Student: How does a small protein grip a surface that is mostly greasy, with leucines and phenylalanine, but is also dotted with acidic and histidine side chains? Grease wants to be covered by grease, while the charges want partners of opposite sign. The target is an SKP1-like protein from fabids, and the binder is a 94-residue helical minibinder. Here are the two chains.
Target sequence: MSSAKKITLKSSDGEAFEVDEAVALESQTIKHMIEDDCADSGIPLPNVTSKILAKVIEYCKKHVEAANPEDKPSEDDLKAWDADFVKVDQATLFDLILVQHLHDIQFHCSTLLFSLCLFSSSVHII
Starting binder: RSRRLRRLIRRIRRKIRRIRRRYERMKPHSFEGREKKRLVLFLNDIIEEFLASDKVTVREAEVALKIVDDLEDPDITVDEVVDLHNKVKKAALQ

Predicted starting complex, target first:
């Protein structure tokens, strides 16, 4: 296992995504699979379509980049980015929430609050 | 609120509490077990919030009961819980 190695993630609809290992480690489920040497032929992610996986990778890349110690003012920018990231349709939001719980990706508190607020509004329409 | 609706909601809430107690105390060792626990507890919480609405109908409560009955099965698979999540998603979107 090499920290410089690319990790291949395979969506449920059959697309492969190559990401830096640091990006993949944002998921505790994927981290565990890497630690168990289960990444050699790509890591299949059940119940995550390519559209949704692309969005998850975008989030994880942003947060890996933001962890560089040189950019303290980026904390406010990162919060604004996260708020913008969840400005998606409700179907995409439900799919992102599913991925969060299936693959143990910790979205920030503001993302979770948006999800709960939007869900509560949608349920009342039914 | 009708008496039928109140009885349905109480029955569903009792099942929700049983599911929560079961899963909160579990410490699964497999990937699939941990995934199942996280998703079941989340979906259980979604349904509980849905039932707190003043606008819940008898038909909607009957659908919620069916979903909670499936969640209560200790042998439910992750794929089956995902299917239930998608049913809730469709109901929320129309």
């Amino acid at each position: 296992m090499s920290s410089a190695k690319k990790i291949t993630l395979k969506s449920s609809d059959g697309e492969a995504f190559e990401v830096d290992e640091a990006v993949a480690l944002e998921s505790q489920t994927i981290k565990h699979m890497i630690e168990d040497d289960c990444a050699d032929s790509g890591i299949p992610l059940p119940n995550v379509t390519s559209k949704i996986l692309a969005k998850v990778i975008e989030y994880c890349k942003k947060h890996v980049e933001a962890a560089n110690p040189e950019d303290k003012p980026s904390e406010d920018d990162l919060k604004a980015w996260d708020a913008d990231f969840v400005k998606v349709d409700q179907a995409t939001l439900f799919d992102l929430i599913l991925v969060q719980h299936l693959h143990d990706i910790q979205f920030h508190c503001s993302t979770l609050l948006f999800s709960l607020c939007l869900f509560s509004s949608s349920v009342h329409i039914i | 609120r009708s008496r039928r609706l109140r009885r349905l909601i109480r029955r569903i809430r009792r099942k929700i509490r049983r599911i929560r107690r079961r899963y909160e105390r579990m410490k699964p060792h497999s990937f699939e077990g941990r995934e199942k626990k996280r998703l079941v507890l989340f979906l259980n919480d979604i349904i509980e919030e849905f039932l707190a609405s003043d606008k819940v109908t008898v038909r909607e409560a009957e659908v919620a009961l069916k979903i909670v009955d499936d969640l209560e099965d200790p042998d439910i698979t992750v794929d089956e819980v995902v299917d239930l999540h998608n049913k809730v998603k469709k109901a929320a979107l129309q």

Tutor: Binder helices 2 and 4 do most of the work. On helix 2, F31 lies on target H32, L39 on L98, F42 on I97 and H101, and R38 forms a salt bridge with D104. On helix 4, V82 covers N47, L98 and L102, H85 sits on F94 and L98, and K89 pairs with D95. All of this is computed, structures and binding effects alike; nothing has been measured, and the predictions may be mistaken.

Student: The first trial is R34→K, on helix 2. R34 has no steady contact with the target. What happens?

Tutor: The mutation is predicted to be tolerated, with no real change, and the current lead stays as it is. K34 finds no steady contact either. Binder E60 loses its packing on target I126, apparently at no cost. Both residues at 34 are positively charged and away from the target, which probably explains the indifference.

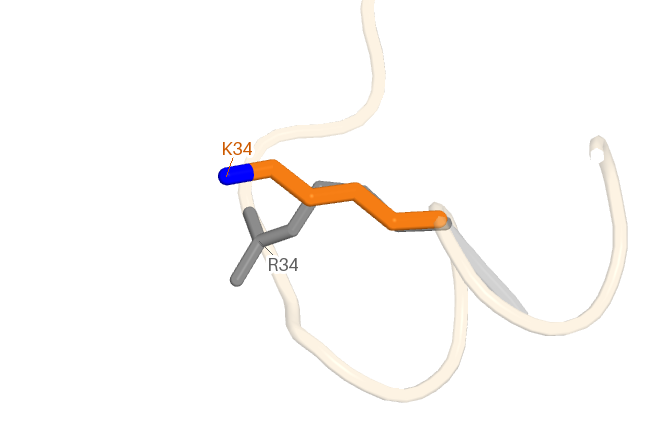
R34→K, with the old binder laid onto the new pose, the old side chain gray and the new one orange; no target residue (blue) is close enough to be drawn. Here and below, any dashes link polar atoms that lie close in one sampled model; the text counts only contacts that most of the models share.

Student: Next, two mutations together: I46→V on helix 2, which has no steady contact, and L93→I on helix 4, where L93 packs on target Q90 and A91.

Tutor: By the model, the pair is neither more nor less likely to bind, so the current lead is unchanged. I93 still packs on A91 but no longer on Q90, and V46 stays without a steady contact. Both swaps exchange one greasy side chain for another of similar size, a likely reason for so little effect.

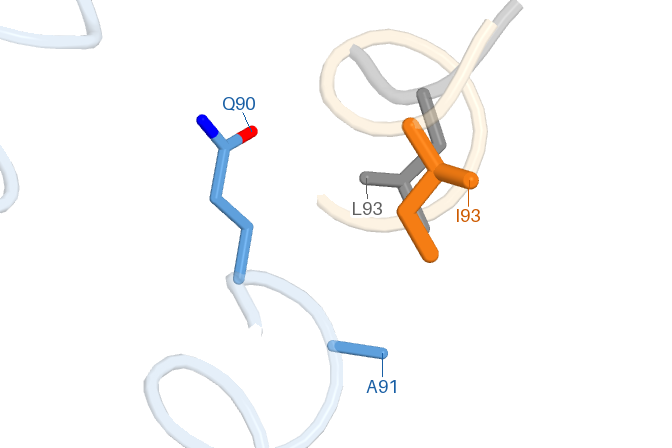
L93→I beside target residues Q90 and A91.

Student: S53→L is in a loop, where S53 only brushes target H124. Does a bigger, greasier side chain help there?

Tutor: Predicted affinity neither rises nor falls, and S53 remains in the current lead. L53 makes no steady contact, so its extra grease probably has nothing to cover. Elsewhere, binder V88 now packs on F94, without visible benefit.

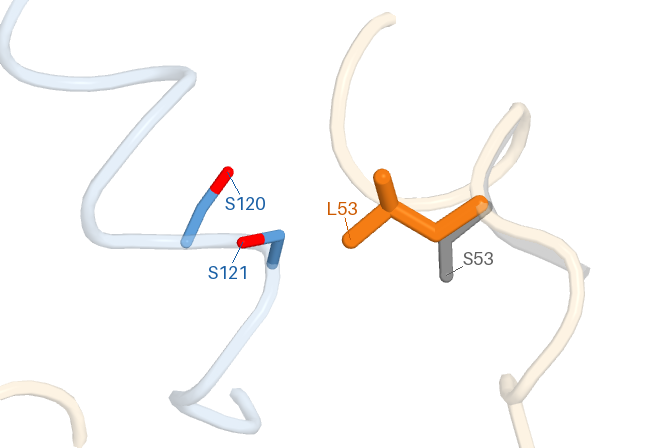
S53→L, with the old binder laid onto the new pose, near target residues S120 and S121.

Student: Now D79→E, on helix 4. D79 grazes target N47, and the charge stays the same.

Tutor: This one is also predicted to be tolerated, and the current lead does not change. E79 loses even that light touch, while V88 again gains F94. A weak contact was presumably worth little to begin with.

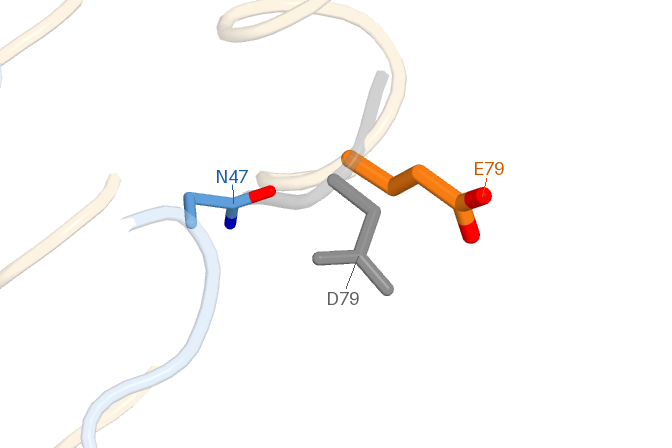
D79→E beside target residue N47.

Student: The next trial pairs E49→P, near the end of helix 2, with A92→L on helix 4. E49 lightly touches target S120; A92 packs on F94.

Tutor: The modelled interaction gets neither stronger nor weaker, so neither mutation is carried forward. P49 has no steady contact, and L92 only skims I125 instead of packing on F94. V88 picks up F94, which may offset that loss.

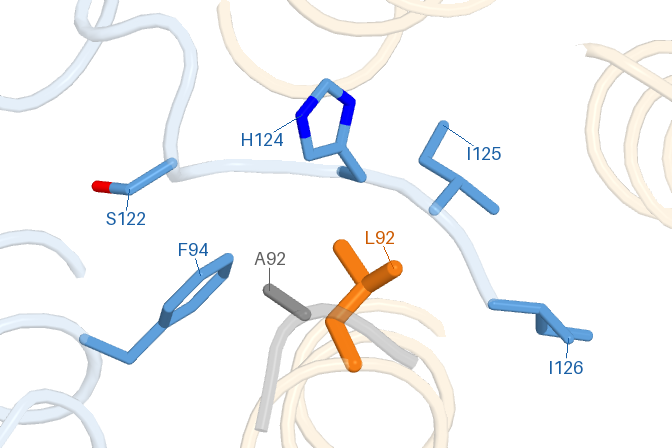
A92→L among target residues F94, S122, H124, I125 and I126.

Student: Here is another pair. F42→Y adds a hydroxyl to a helix 2 residue that packs on I97 and H101. K89→E reverses the charge of a helix 4 residue that packs on A91 and F94 and forms a salt bridge with D95.

Tutor: Together they are predicted to be damaging, and the current lead is kept. The model settles on no reliable arrangement, so there are no new contacts to read. A glutamate facing D95 would put two negative charges together, a likely problem, but this trial cannot say what F42→Y contributes.

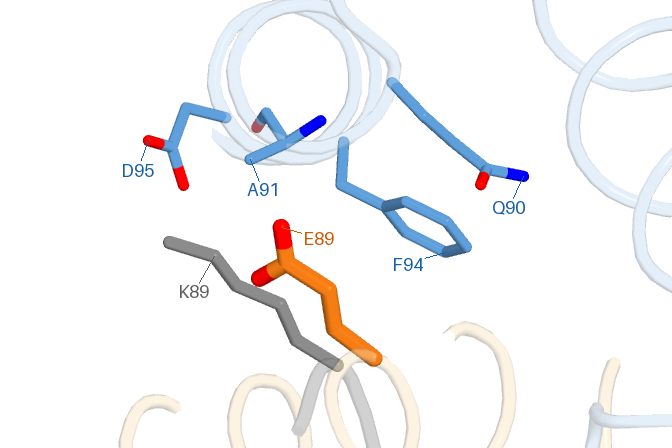
K89→E near target residues Q90, A91, F94 and D95.

Student: Then F31→Q, on helix 2, with A92→D, on helix 4. F31 packs on target H32, and A92 on F94.

Tutor: This pair is less likely to bind, by the model, and both mutations are dropped. Again no dependable pose emerges. Both put polar or charged groups where greasy ones were packing, which may be the trouble, though the blame cannot be divided between them.

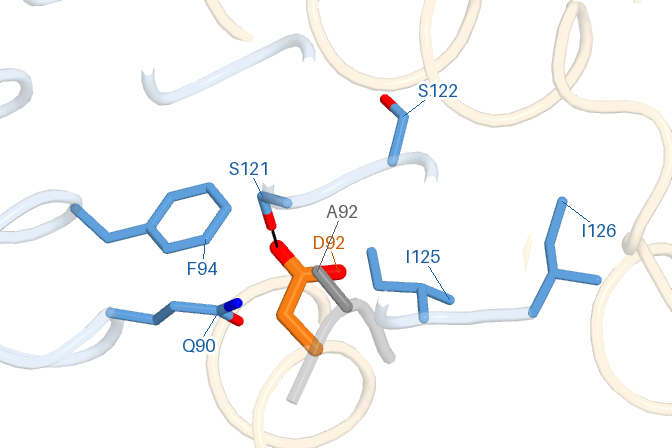
A92→D among target residues Q90, F94, S121, S122, I125 and I126.

Student: Can we see K89→E by itself? K89 still has A91, F94 and its salt bridge with D95.

Tutor: Alone, it is predicted to diminish binding, so K89 stays. No trustworthy pose appears here either. With no partner mutation to share the blame, the lost attraction to D95, replaced by repulsion, is the likeliest cause. It could also account for the earlier pair with F42→Y.

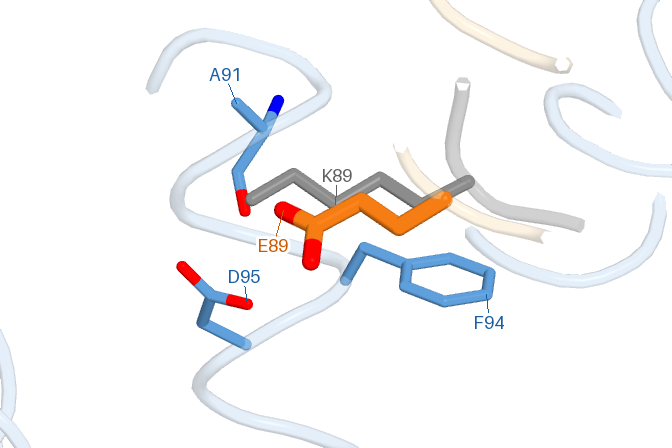
K89→E near target residues A91, F94 and D95.

Student: The next pair is E49→M on helix 2 and H85→Y on helix 4. E49 merely brushes S120. H85 packs on F94 and L98, and its side chain hydrogen-bonds to the backbone of F94.

Tutor: The pair is predicted to boost binding, and both mutations enter the current lead. Y85 keeps every contact H85 had, M49 has no steady contact yet, and binder V63 gains packing on I126. Perhaps the larger aromatic ring of tyrosine covers the greasy patch better, but the contacts do not show which mutation matters.

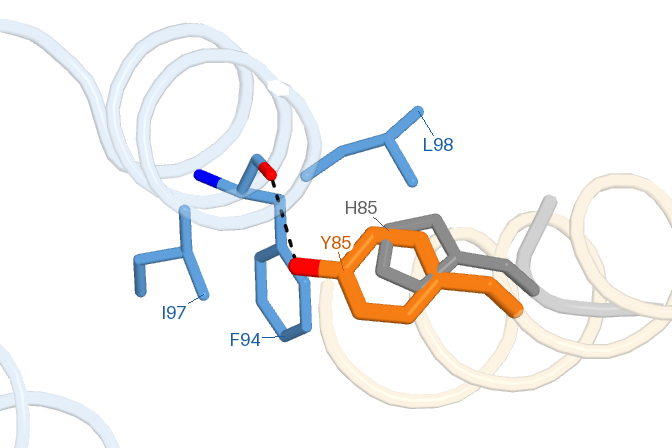
H85→Y beside target residues F94, I97 and L98.

Student: On that lead, V78→L and V82→N come together, both on helix 4. V78 slightly touches L102; V82 packs on N47 and L98.

Tutor: Predicted affinity falls sharply, and the current lead stands. No reliable pose remains. Since V78→L keeps the position greasy, the polar asparagine at 82, facing L98, is the more natural suspect, but the trial does not separate them.

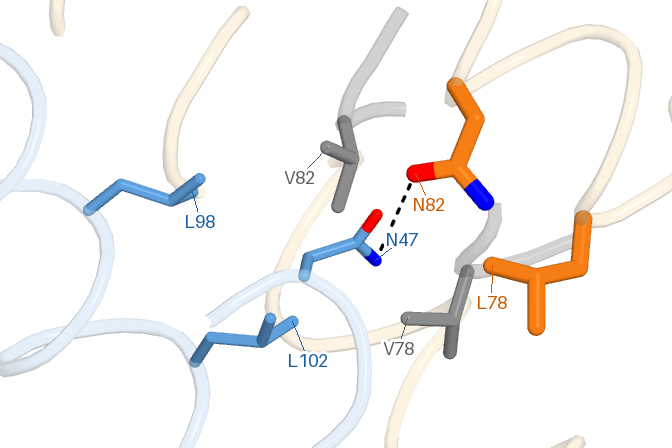
V82→N and V78→L near target residues N47, L98 and L102.

Student: Now F31→L with E35→Q, one turn apart on helix 2. In this lead F31 only lightly touches T29, while E35 packs on L102.

Tutor: The modelled interaction gets stronger, and both mutations are carried forward. L31 now packs on T29. Q35 still packs on L102 and adds a side-chain hydrogen bond to that residue's backbone, while M49 gains F119. The new hydrogen bond is a plausible contributor, but the two mutations are not tested apart.

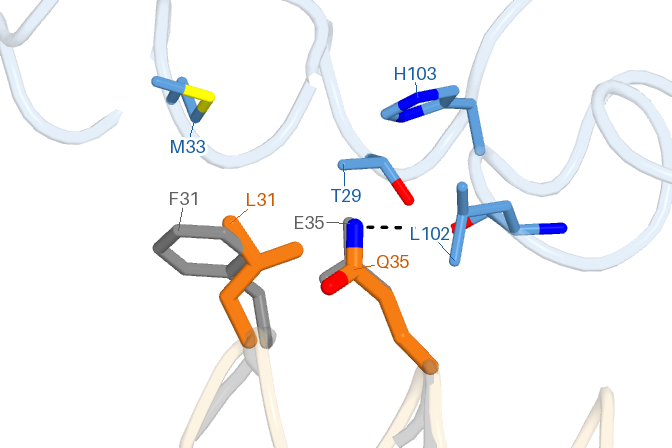
E35→Q and F31→L near target residues T29, M33, L102 and H103.

Student: Next are Q35→N, which shortens that new side chain, and Y85→L, which removes the ring and hydroxyl. Q35 has its hydrogen bond and packing at L102; Y85 bonds to the backbone of F94 and packs on F94 and L98.

Tutor: The pair is predicted to be severely damaging, so Q35 and Y85 remain. The model offers no confident arrangement. Leucine cannot make tyrosine's side-chain hydrogen bond, and asparagine may be too short to replace glutamine; either loss could matter.

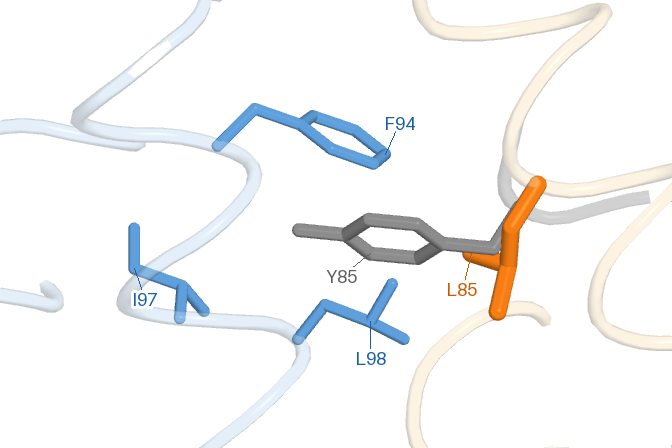
Y85→L beside target residues F94, I97 and L98.

Student: V82→S and L93→H are both on helix 4. V82 covers N47 and L98, and L93 packs on Q90 and A91.

Tutor: By the model, this version is far less likely to bind, and the current lead is unchanged. There is no settled pose to inspect. Both mutations trade grease for polarity, a likely weakness beside L98 and A91, but their shares are unknown.

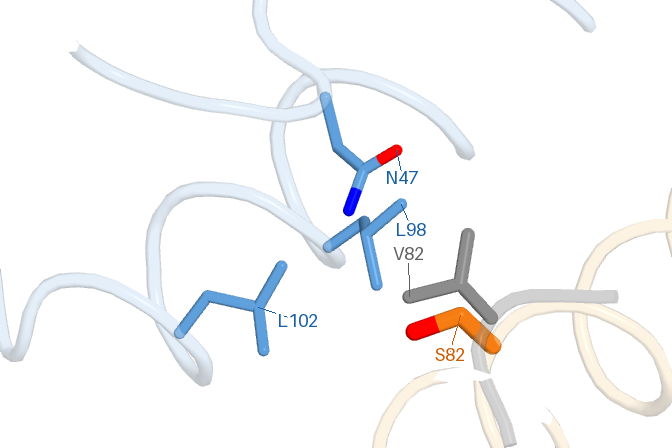
V82→S near target residues N47, L98 and L102.

Student: F42→V is a single mutation on helix 2. It shrinks a phenylalanine that packs on I97 and H101. Does losing the ring cost anything?

Tutor: The mutation is predicted to be advantageous, and V42 joins the current lead. V42 keeps H101 but gives up I97. The binder also shifts: I46 now packs on L113 and L116, and M49 moves from F119 to L116. A smaller side chain at 42 may let its neighbours pack better, which would repay the lost contact.

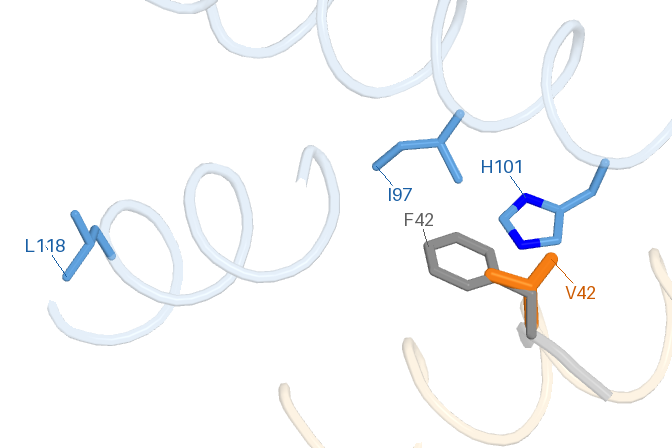
F42→V near target residues I97, H101 and L118.

Student: E60→Q, on helix 3, removes a negative charge. E60 packs on I126.

Tutor: It is predicted to be tolerated, making no clear difference, so E60 stays in the current lead. Q60 has no steady contact. The packing on I126 therefore seems dispensable, as it did when R34→K lost it.

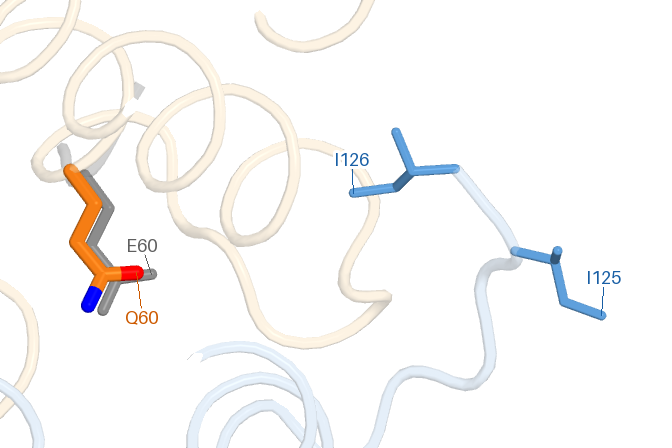
E60→Q near target residues I125 and I126.

Student: Two helix 2 mutations follow: Q35→F and M49→G. Q35 hydrogen-bonds to the backbone of L102 and packs on it, while M49 packs on L116 and C117.

Tutor: Predicted binding drops steeply, and neither is kept. F35 packs on L102 and D104 but cannot make the side-chain hydrogen bond, and G49 touches nothing steadily. The pose shifts, losing L31's packing on T29, I46's on L113 and R38's bond to the backbone of L102. Losing both glutamine's polarity and methionine's bulk probably hurts, in unknown proportions.

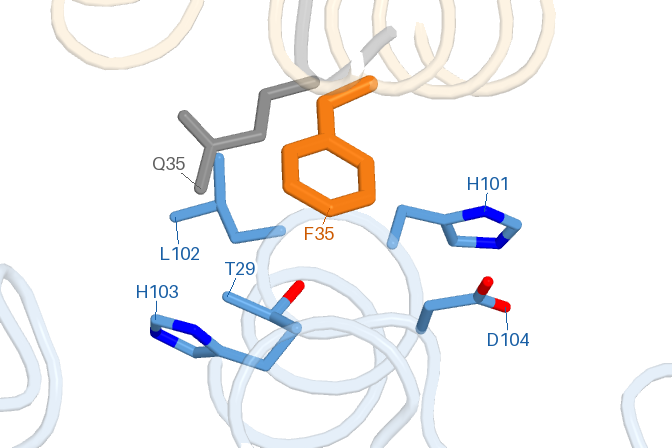
Q35→F near target residues T29, H101, L102, H103 and D104.

Student: Last, R34→I on helix 2 and Y85→T on helix 4. R34 barely reaches H32. Y85 hydrogen-bonds to the backbone of F94 and L98 and packs on F94, I97 and L98.

Tutor: The pair is predicted to be strongly damaging, so the current lead survives. I34 has no steady contact, and T85 only grazes F94. M49 loses L116, and F50 loses F94 and S120. The missing aromatic ring is the likelier cause, given how much Y85 touches, but R34→I is not tested alone.

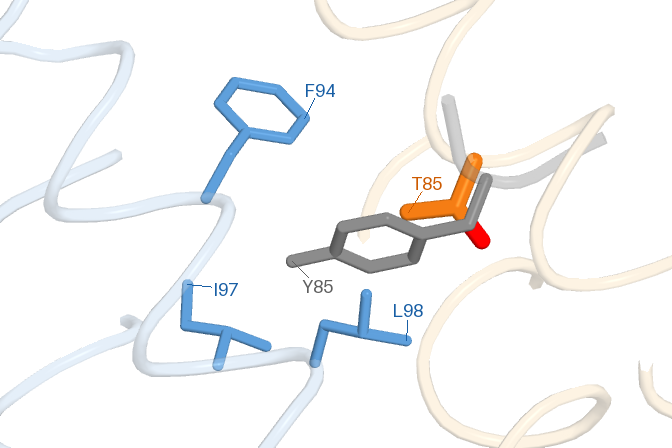
Y85→T beside target residues F94, I97 and L98.

Student: So which design finishes ahead?

Tutor: The one carrying F31→L, E35→Q, F42→V, E49→M and H85→Y. It is predicted to bind far better than the starting design, with a confidently modelled interface.
Final binder: RSRRLRRLIRRIRRKIRRIRRRYERMKPHSLEGRQKKRLVLVLNDIIEMFLASDKVTVREAEVALKIVDDLEDPDITVDEVVDLYNKVKKAALQ

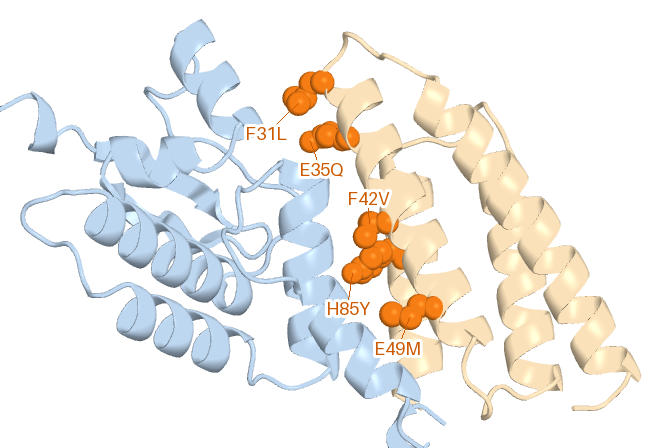
The whole final complex, target pale blue and binder pale orange, with the side chains that differ from the start as orange spheres.

Student: What does this target want from a binder, then?

Tutor: The predictions favor a greasy helix 2 with a few well-placed polar groups. Position 42 does better with compact valine than with phenylalanine, the clearest single gain. I46 and M49 then cover L113, L116 and C117. Glutamine suits 35, where it packs on L102 and bonds to its backbone; asparagine and phenylalanine each fared badly there, though always with a partner mutation. Leucine at 31 looks good, but it arrived with that glutamine. R38, never varied, pairs with D104.

On helix 4, keep a positive charge at 89 to face D95; glutamate is damaging even alone. Favor tyrosine at 85 over leucine or threonine, and valine at 82 over asparagine or serine, remembering that those replacements were all tested in pairs. At 93, isoleucine is tolerated in place of leucine, while histidine is doubtful. At 92, alanine works and leucine is tolerated; aspartate is a risk.

Positions 53, 60 and 79 seem forgiving, as does 34 when it stays positive. Above all, avoid placing negative charge against D95, and be wary of putting polar side chains where the target offers grease.